The target is the bacterial large ribosomal subunit protein uL22.

Target sequence: MESTAHLRFLRMSPRKISTVAELIRGKPVEAALNILKFTKRAAAKPVEKLIKSAVANATDKSKGQVDVDTLYVKTISVDQGPTQRRFMPRAMGRATPIKKKTAHVHVVLAEAKK

Starting nanobody, numbered sequentially along the chain: QVQLVESGGGLVQAGGSLRLSCAASRRTSSIKTMAWFRQAPGKEREFVAKIIFILDRTTYGDSVKGRFTISRDKGKNTVYLQMDSLKPEDTAVYYCAAGLRSSYRNSESEFDYWGQGTQVTVSS

Modelled complex:
């Protein structure tokens, strides 16, 4: 069985999130959650919440028959979301561009089979 | 070995409230779940509530949803069962259980350690 969760429009650059995603890709869910709990990166908390959401979805889909111990992070992908482009007016006719990057994060959990 | 000690049982009127406590004799990271079961005379032991520590996820038996709340002390292997809107059919011995796996299954076989039980009696 597989379970998915999505985090859309996260106001954080995809690169920062990808650094955290690499730490947990392919790992058992319990190990991944422990890694995220102790990772001092801004992206750790949103990703942790995303993993927990995917576990909840797995539980709902299986009507409570899935063990957390059998789940692993099969896929975690980080896609670029919309970038807001703004200009801050400056004196003497200049404008400073402001870019606000967003990201979409998608996770797939699967059961580890014998 | 882990020993579980329940406390807080007693007699209460229907509609009343009671709070049970369960403490593990040893603080260890190997305990991953704690739960409450109950057994009324002449009946099979019934799942009441469970908390999975890594997720902070609680689950409840259908007969107690909305009335009972399981909680824990963070960093300790101590759990509580707040029982509200008690009914005479809640009368039972309540057992604390602890498990070494993060299982969503609620059967007795998923738990490795058991307490001695504490009596809860709800009078009409």
């Amino acid at each position: 069985m597989e379970s998915t969760a999505h985090l859309r429009f996260l106001r954080m650059s995809p690169r920062k999130i990808s650094t955290v995603a690499e730490l947990i890709r392919g790992k058992p869910v319990e190990a991944a959650l422990n890694i995220l709990k102790f990772t001092k990166r801004a992206a750790a908390k949103p990703v942790e919440k995303l993993i927990k959401s995917a576990v909840a979805n797995a539980t709902d889909k299986s009507k409570g028959q899935v063990d957390v111990d059998t789940l692993y992070v099969k896929t975690i992908s980080v896609d670029q979301g919309p970038t807001q482009r703004r200009f801050m007016p400056r004196a003497m006719g200049r404008a400073t561009p402001i870019k606000k990057k967003t990201a979409h994060v998608h996770v797939v959990l699967a059961e580890a089979k014998k | 070995q882990v020993q579980l000690v329940e406390s807080g049982g007693g007699l209460v009127q229907a509609g009343g409230s009671l709070r049970l406590s369960c403490a593990a004799s040893r603080r260890t990271s190997s305990i991953k779940t704690m739960a409450w079961f109950r057994q009324a005379p002449g009946k099979e032991r019934e799942f009441v509530a469970k908390i999975i520590f890594i997720l902070d996820r609680t689950t409840y038996g259908d007969s107690v949803k909305g009335r009972f709340t399981i909680s824990r002390d963070k960093g300790k292997n101590t759990v509580y069962l707040q029982m509200d809107s008690l009914k005479p059919e809640d009368t039972a011995v309540y057992y604390c259980a602890a498990g070494l796996r993060s299982s969503y299954r609620n059967s007795e076989s998923e738990f490795d350690y058991w307490g001695q039980g504490t009596q809860v009696t709800v009078s009409s």

All structures and outcomes here are computed: a predicted model of the interface decides each trial, and nothing is measured in an assay.

## Trial 1: K32Y

K32Y replaces the binder's CDR1 lysine with tyrosine. The starting design has no reliable placement on the target, so Lys32 has no assignable contacts. The calculation disfavors the mutation. The variant's placement is also uncertain, leaving no structural explanation, and the start remains the reference.

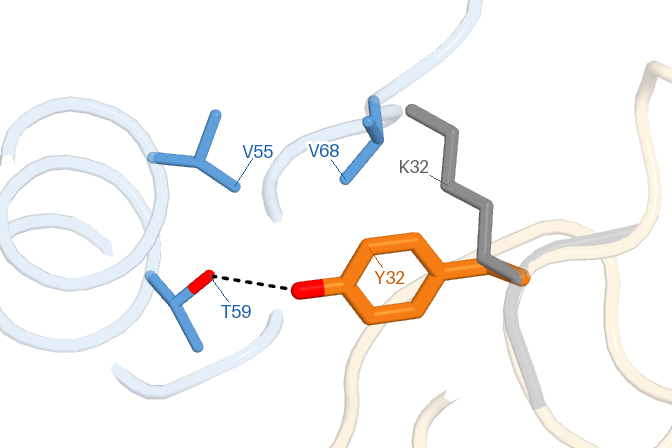
K32Y near target Val55, Thr59 and Val68, with the old binder laid onto the new pose (old side chain gray, new one orange, target residues blue). Only one of the repeated predictions is pictured each time, with dashes for its possible hydrogen bonds; the text follows the consensus of the predictions, so the two can differ.

## Trial 2: S102A

S102A removes the hydroxyl from Ser102 in the binder's CDR3, whose partners are likewise unknown. This mutation is disfavored and dropped. Neither model is dependable enough to show why.

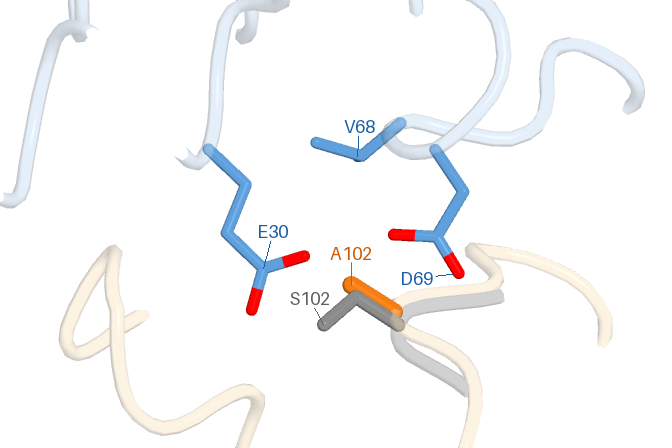
S102A with target Glu30, Val68 and Asp69.

## Trial 3: I54L

In the binder's CDR2, I54L moves the branch point of Ile54, which has no established contacts. The calculation prefers the reference. The binding mode stays unresolved, so contacts offer no reason.

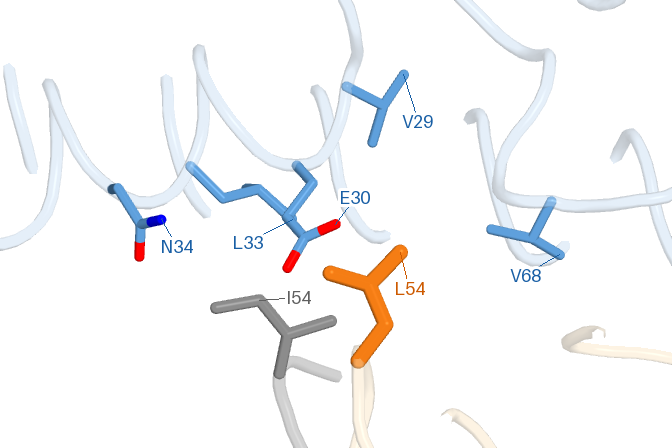
I54L with target Val29, Glu30, Leu33, Asn34 and Val68.

## Trial 4: S102N

S102N gives binder Ser102, still without defined partners, a longer side chain ending in an amide. The mutation is favored, and the variant becomes the reference.

A credible pose now emerges. Asn102 hydrogen-bonds to target Glu30 and Asp69, rests against Val68, and makes a backbone hydrogen bond with Asp69. The amide probably reaches and donates to these acidic residues more effectively than serine's short hydroxyl.

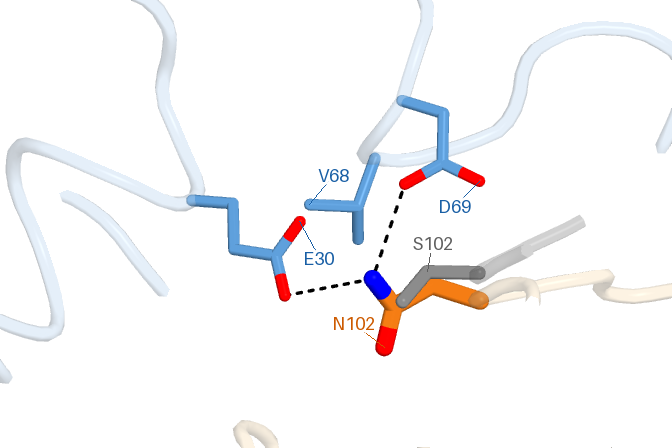
S102N with target Glu30, Val68 and Asp69.

## Trial 5: L55F+Y104I

L55F+Y104I alters both CDR2 and CDR3. Binder Leu55 lies against target Val55 and Val68, while binder Tyr104 leans on target Thr59 and has a backbone hydrogen bond with Asp67.

The pair is strongly disfavored and is discarded. The model can no longer place the binder reliably. Phenylalanine may crowd the valines, or branched isoleucine may strain CDR3, but the effects cannot be separated.

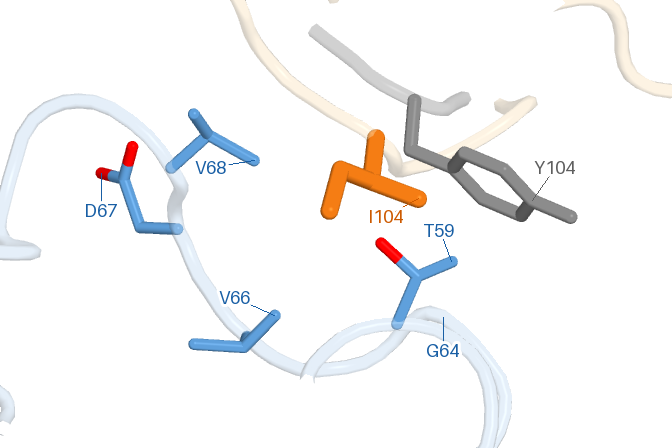
Y104I with target Thr59, Gly64, Val66, Asp67 and Val68.

## Trial 6: Y104A

Y104A trims the same binder tyrosine, which contacts target Thr59 and Asp67, to a methyl group. The calculation favors this, and Ala104 is carried forward.

Alanine sits against target Gly64, and neighboring binder Arg105 gains a hydrogen bond to the backbone of target Gln65. Removing the ring plausibly lets CDR3 settle closer to this target loop.

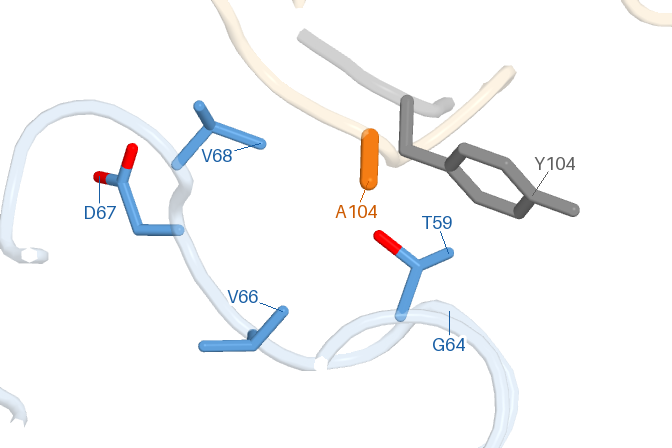
Y104A with target Thr59, Gly64, Val66, Asp67 and Val68.

## Trial 7: N102I

N102I puts a hydrocarbon in place of binder Asn102, which hydrogen-bonds to target Glu30 and Asp69 and lies against Val68 and Asp69. It is heavily disfavored, so the reference stands. The pose becomes uncertain, probably because isoleucine's side chain cannot hydrogen-bond to either acid.

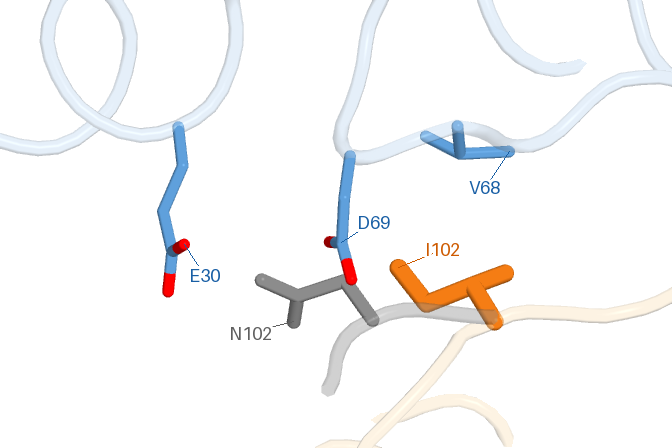
N102I with target Glu30, Val68 and Asp69.

## Trial 8: D56E+R57M

D56E+R57M changes adjacent CDR2 residues. Binder Asp56 only grazes target Lys52. Binder Arg57 rests on target Ala56 and Thr59 and forms a salt bridge with Asp60.

Together the mutations are favored, giving a new reference. Glu56 forms a salt bridge with Lys52, while Met57 gives up the Asp60 bridge and merely brushes Ala56 and Thr59. Binder Arg105 also gains a main-chain hydrogen bond with target Gly64. Glutamate's extra reach is a plausible benefit, though neither mutation is tested alone.

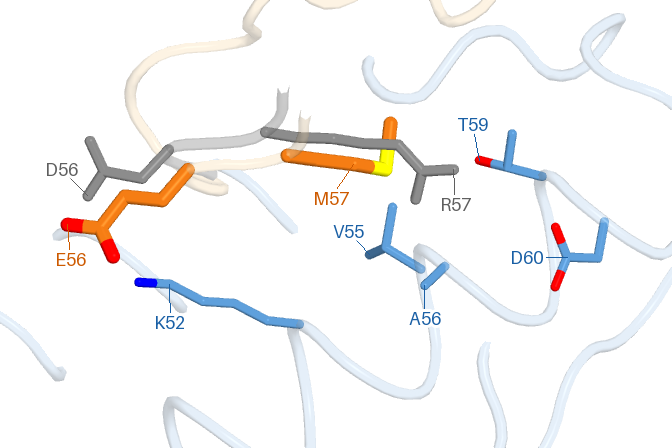
D56E+R57M with target Lys52, Val55, Ala56, Thr59 and Asp60.

## Trial 9: S103W+A104P

S103W+A104P introduces tryptophan and proline into CDR3. Binder Ser103 lightly touches target Val66, Asp67 and Val68. Binder Ala104 sits against target Gly64 and Val66, sharing a main-chain hydrogen bond with Val66.

The calculation strongly disfavors the pair, and neither is kept. No dependable pose remains. Proline lacks a backbone NH and restricts the loop's shape, while tryptophan may be too bulky; either could be responsible.

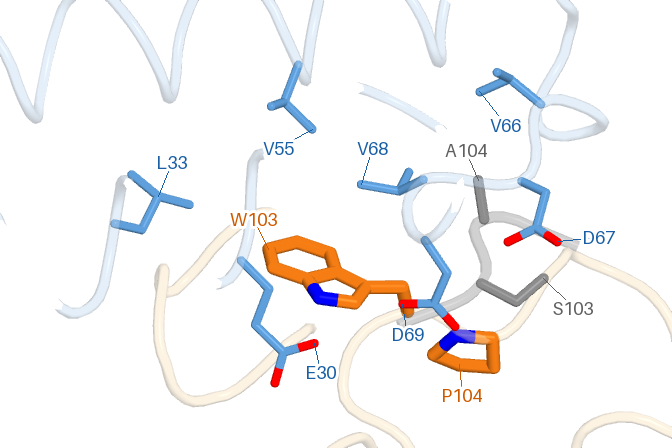
S103W+A104P with target Glu30, Leu33, Val55 and Val66 through Asp69.

## Trial 10: N102I

N102I is now applied with Glu56 and Met57 present. Binder Asn102 hydrogen-bonds to target Glu30 and Asp69, and both packs and pairs its backbone with Val68 and Asp69.

The mutation is disfavored and the reference holds. This time the pose survives: Ile102 keeps the backbone bonds and lies against Glu30 and Val68, but the side-chain hydrogen bonds disappear. Binder Ala104 picks up target Thr59, and binder Leu55 loses target Val68. Nonpolar contact apparently cannot replace the amide's bonds.

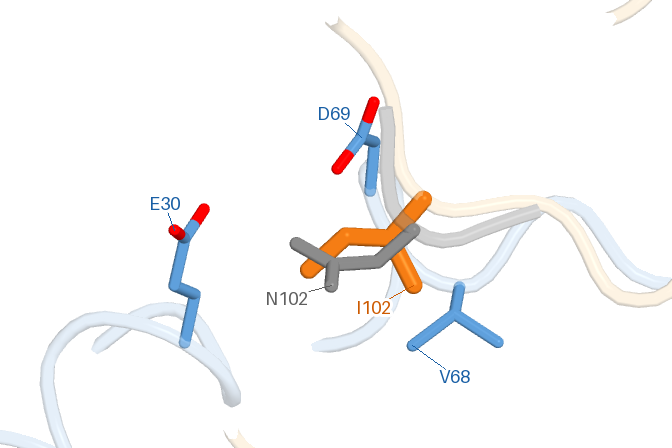
N102I with target Glu30, Val68 and Asp69.

## Trial 11: E110V

E110V removes a negative charge from CDR3, where binder Glu110 has no persistent contact with the target. The calculation is essentially indifferent, and the reference is retained. Valine makes no lasting contact either, consistent with a position outside the interface.

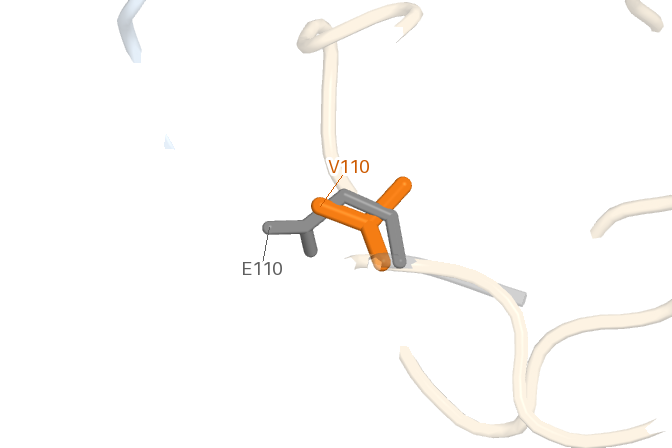
E110V, with no target residue close enough to be drawn.

## Trial 12: N102I+S103T

N102I+S103T replaces binder Asn102, bonded to target Glu30 and Asp69, and adds a methyl to binder Ser103, which skims target Val66, Asp67 and Val68. The combination is disfavored and set aside.

Ile102 again keeps its backbone bonds without the side-chain ones, and Thr103 touches as lightly as serine. Binder Arg101 gains a salt bridge with target Asp69, while binder Ala104 and Leu55 change contacts as in trial 10. The new bridge does not seem to offset the missing amide.

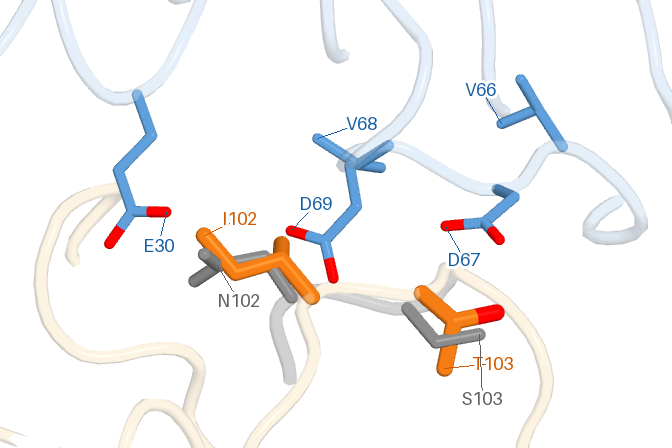
N102I+S103T with target Glu30 and Val66 through Asp69.

## Trial 13: N102I+S109E

N102I+S109E combines the replacement of binder Asn102, the partner of target Glu30 and Asp69, with a new charge at CDR3 Ser109, which makes no stable contact. The calculation favors the reference over this pair.

Glu109 finds no steady partner, Ile102 behaves as in trial 10, and binder Leu55 loses target Val68. Since N102I alone is disfavored against this same reference, it probably accounts for the result.

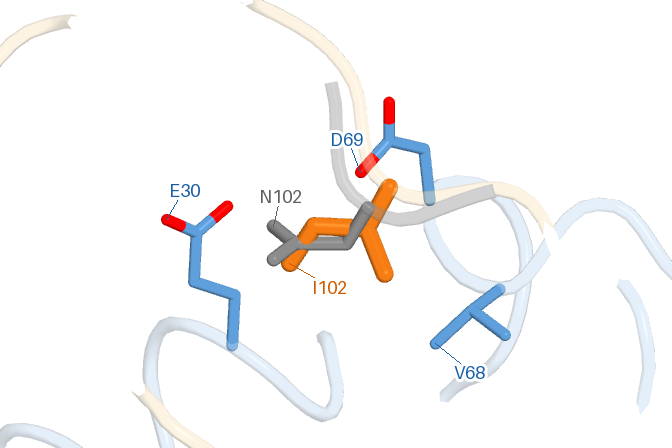
N102I with target Glu30, Val68 and Asp69.

## Trial 14: K32R+S103I

K32R+S103I changes binder Lys32, which lies against target Glu30 in a salt bridge, and binder Ser103, at the edge of target Val66, Asp67 and Val68. The calculation favors the pair, and both enter the reference.

Arg32 preserves the Glu30 interactions, while Ile103 has no consistent target contact. Binder Met57 now rests on target Ala56, and binder Arg101 bridges to target Asp69. Meanwhile binder Leu55 loses target Val68, and binder Asn102 loses its main-chain bond to Val68 and its packing against Asp69. A small repositioning of the loops may explain the gain, but neither mutation can be credited individually.

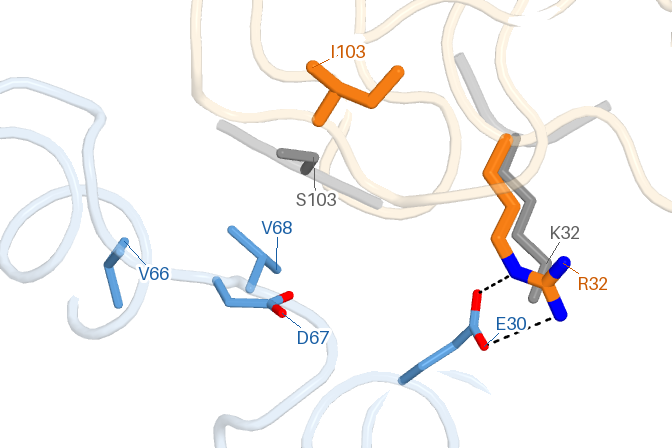
K32R+S103I with target Glu30, Val66, Asp67 and Val68.

## Trial 15: N102I

N102I is made alongside Arg32 and Ile103. Here binder Asn102 hydrogen-bonds to target Glu30 and Asp69, contacts Val68, and retains a backbone bond with Asp69.

The mutation is sharply disfavored, so asparagine stays. The binder loses its defined placement, perhaps because fewer backbone bonds remain to hold CDR3 once the amide is gone.

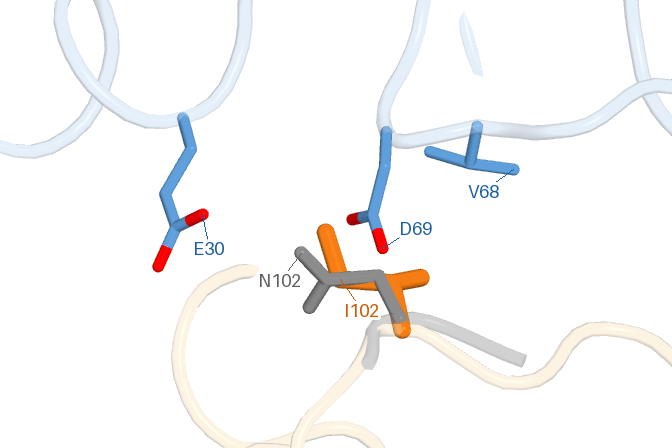
N102I with target Glu30, Val68 and Asp69.

## Trial 16: R32Q

R32Q substitutes neutral glutamine for binder Arg32, which lies against target Glu30 and pairs with its charge. The calculation strongly disfavors it, leaving the reference unchanged.

The variant has no trustworthy pose. Glutamine can hydrogen-bond but cannot form a salt bridge, suggesting that positive charge matters here. The outcome with tyrosine in trial 1 fits that reading.

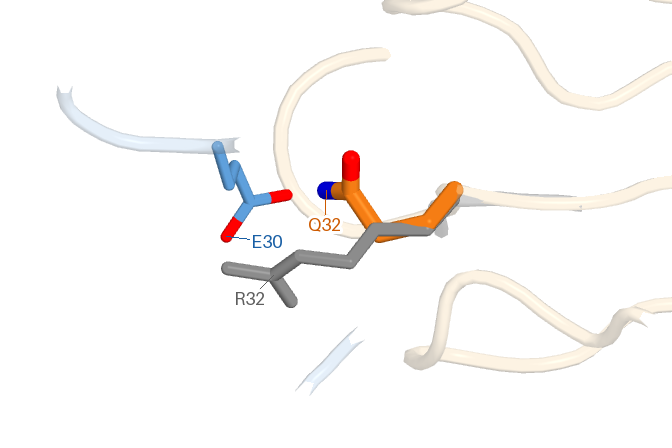
R32Q with target Glu30, the variant laid onto the earlier design's pose.

## The resulting design

The best design overall comes from trial 14 and carries K32R+D56E+R57M+S102N+S103I+Y104A. The calculation strongly favors it over the start, with moderate confidence in the predicted interface.

Final sequence: QVQLVESGGGLVQAGGSLRLSCAASRRTSSIRTMAWFRQAPGKEREFVAKIIFILEMTTYGDSVKGRFTISRDKGKNTVYLQMDSLKPEDTAVYYCAAGLRNIARNSESEFDYWGQGTQVTVSS

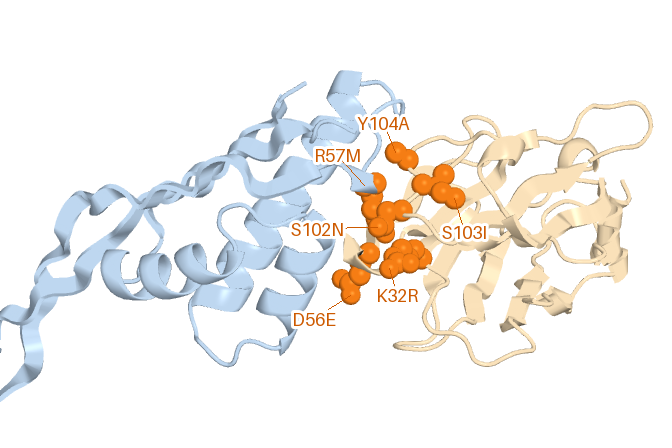
The final complex, with the target pale blue, the binder pale orange, and side chains that differ from the start as orange spheres.

## What the target wants

The predictions favor positive charges and hydrogen-bond donors facing the target's acids. Binder Arg32 pairs with Glu30 on a target helix, binder Arg101 pairs with target Asp67 and Asp69, and binder Asn102 links Glu30 to Asp69. Asparagine is preferred at 102 over serine, alanine and isoleucine.

Along the target's helices, the modelled CDR2 supplies nonpolar side chains: Ile54 meets target Leu33, Leu55 meets target Val55, and Met57 meets target Ala56. Binder Glu56 adds an acid long enough to reach target Lys52. Beside the target loop, a small residue at binder position 104 fits against Gly64, and binder Arg105 hydrogen-bonds to Gln65.

The predictions argue against losing the charge at binder position 32 or the amide at 102. They also disfavor L55F+Y104I and S103W+A104P, although the responsible mutation in each pair is unresolved. Binder positions 109 and 110 make no steady contact and appear to offer little.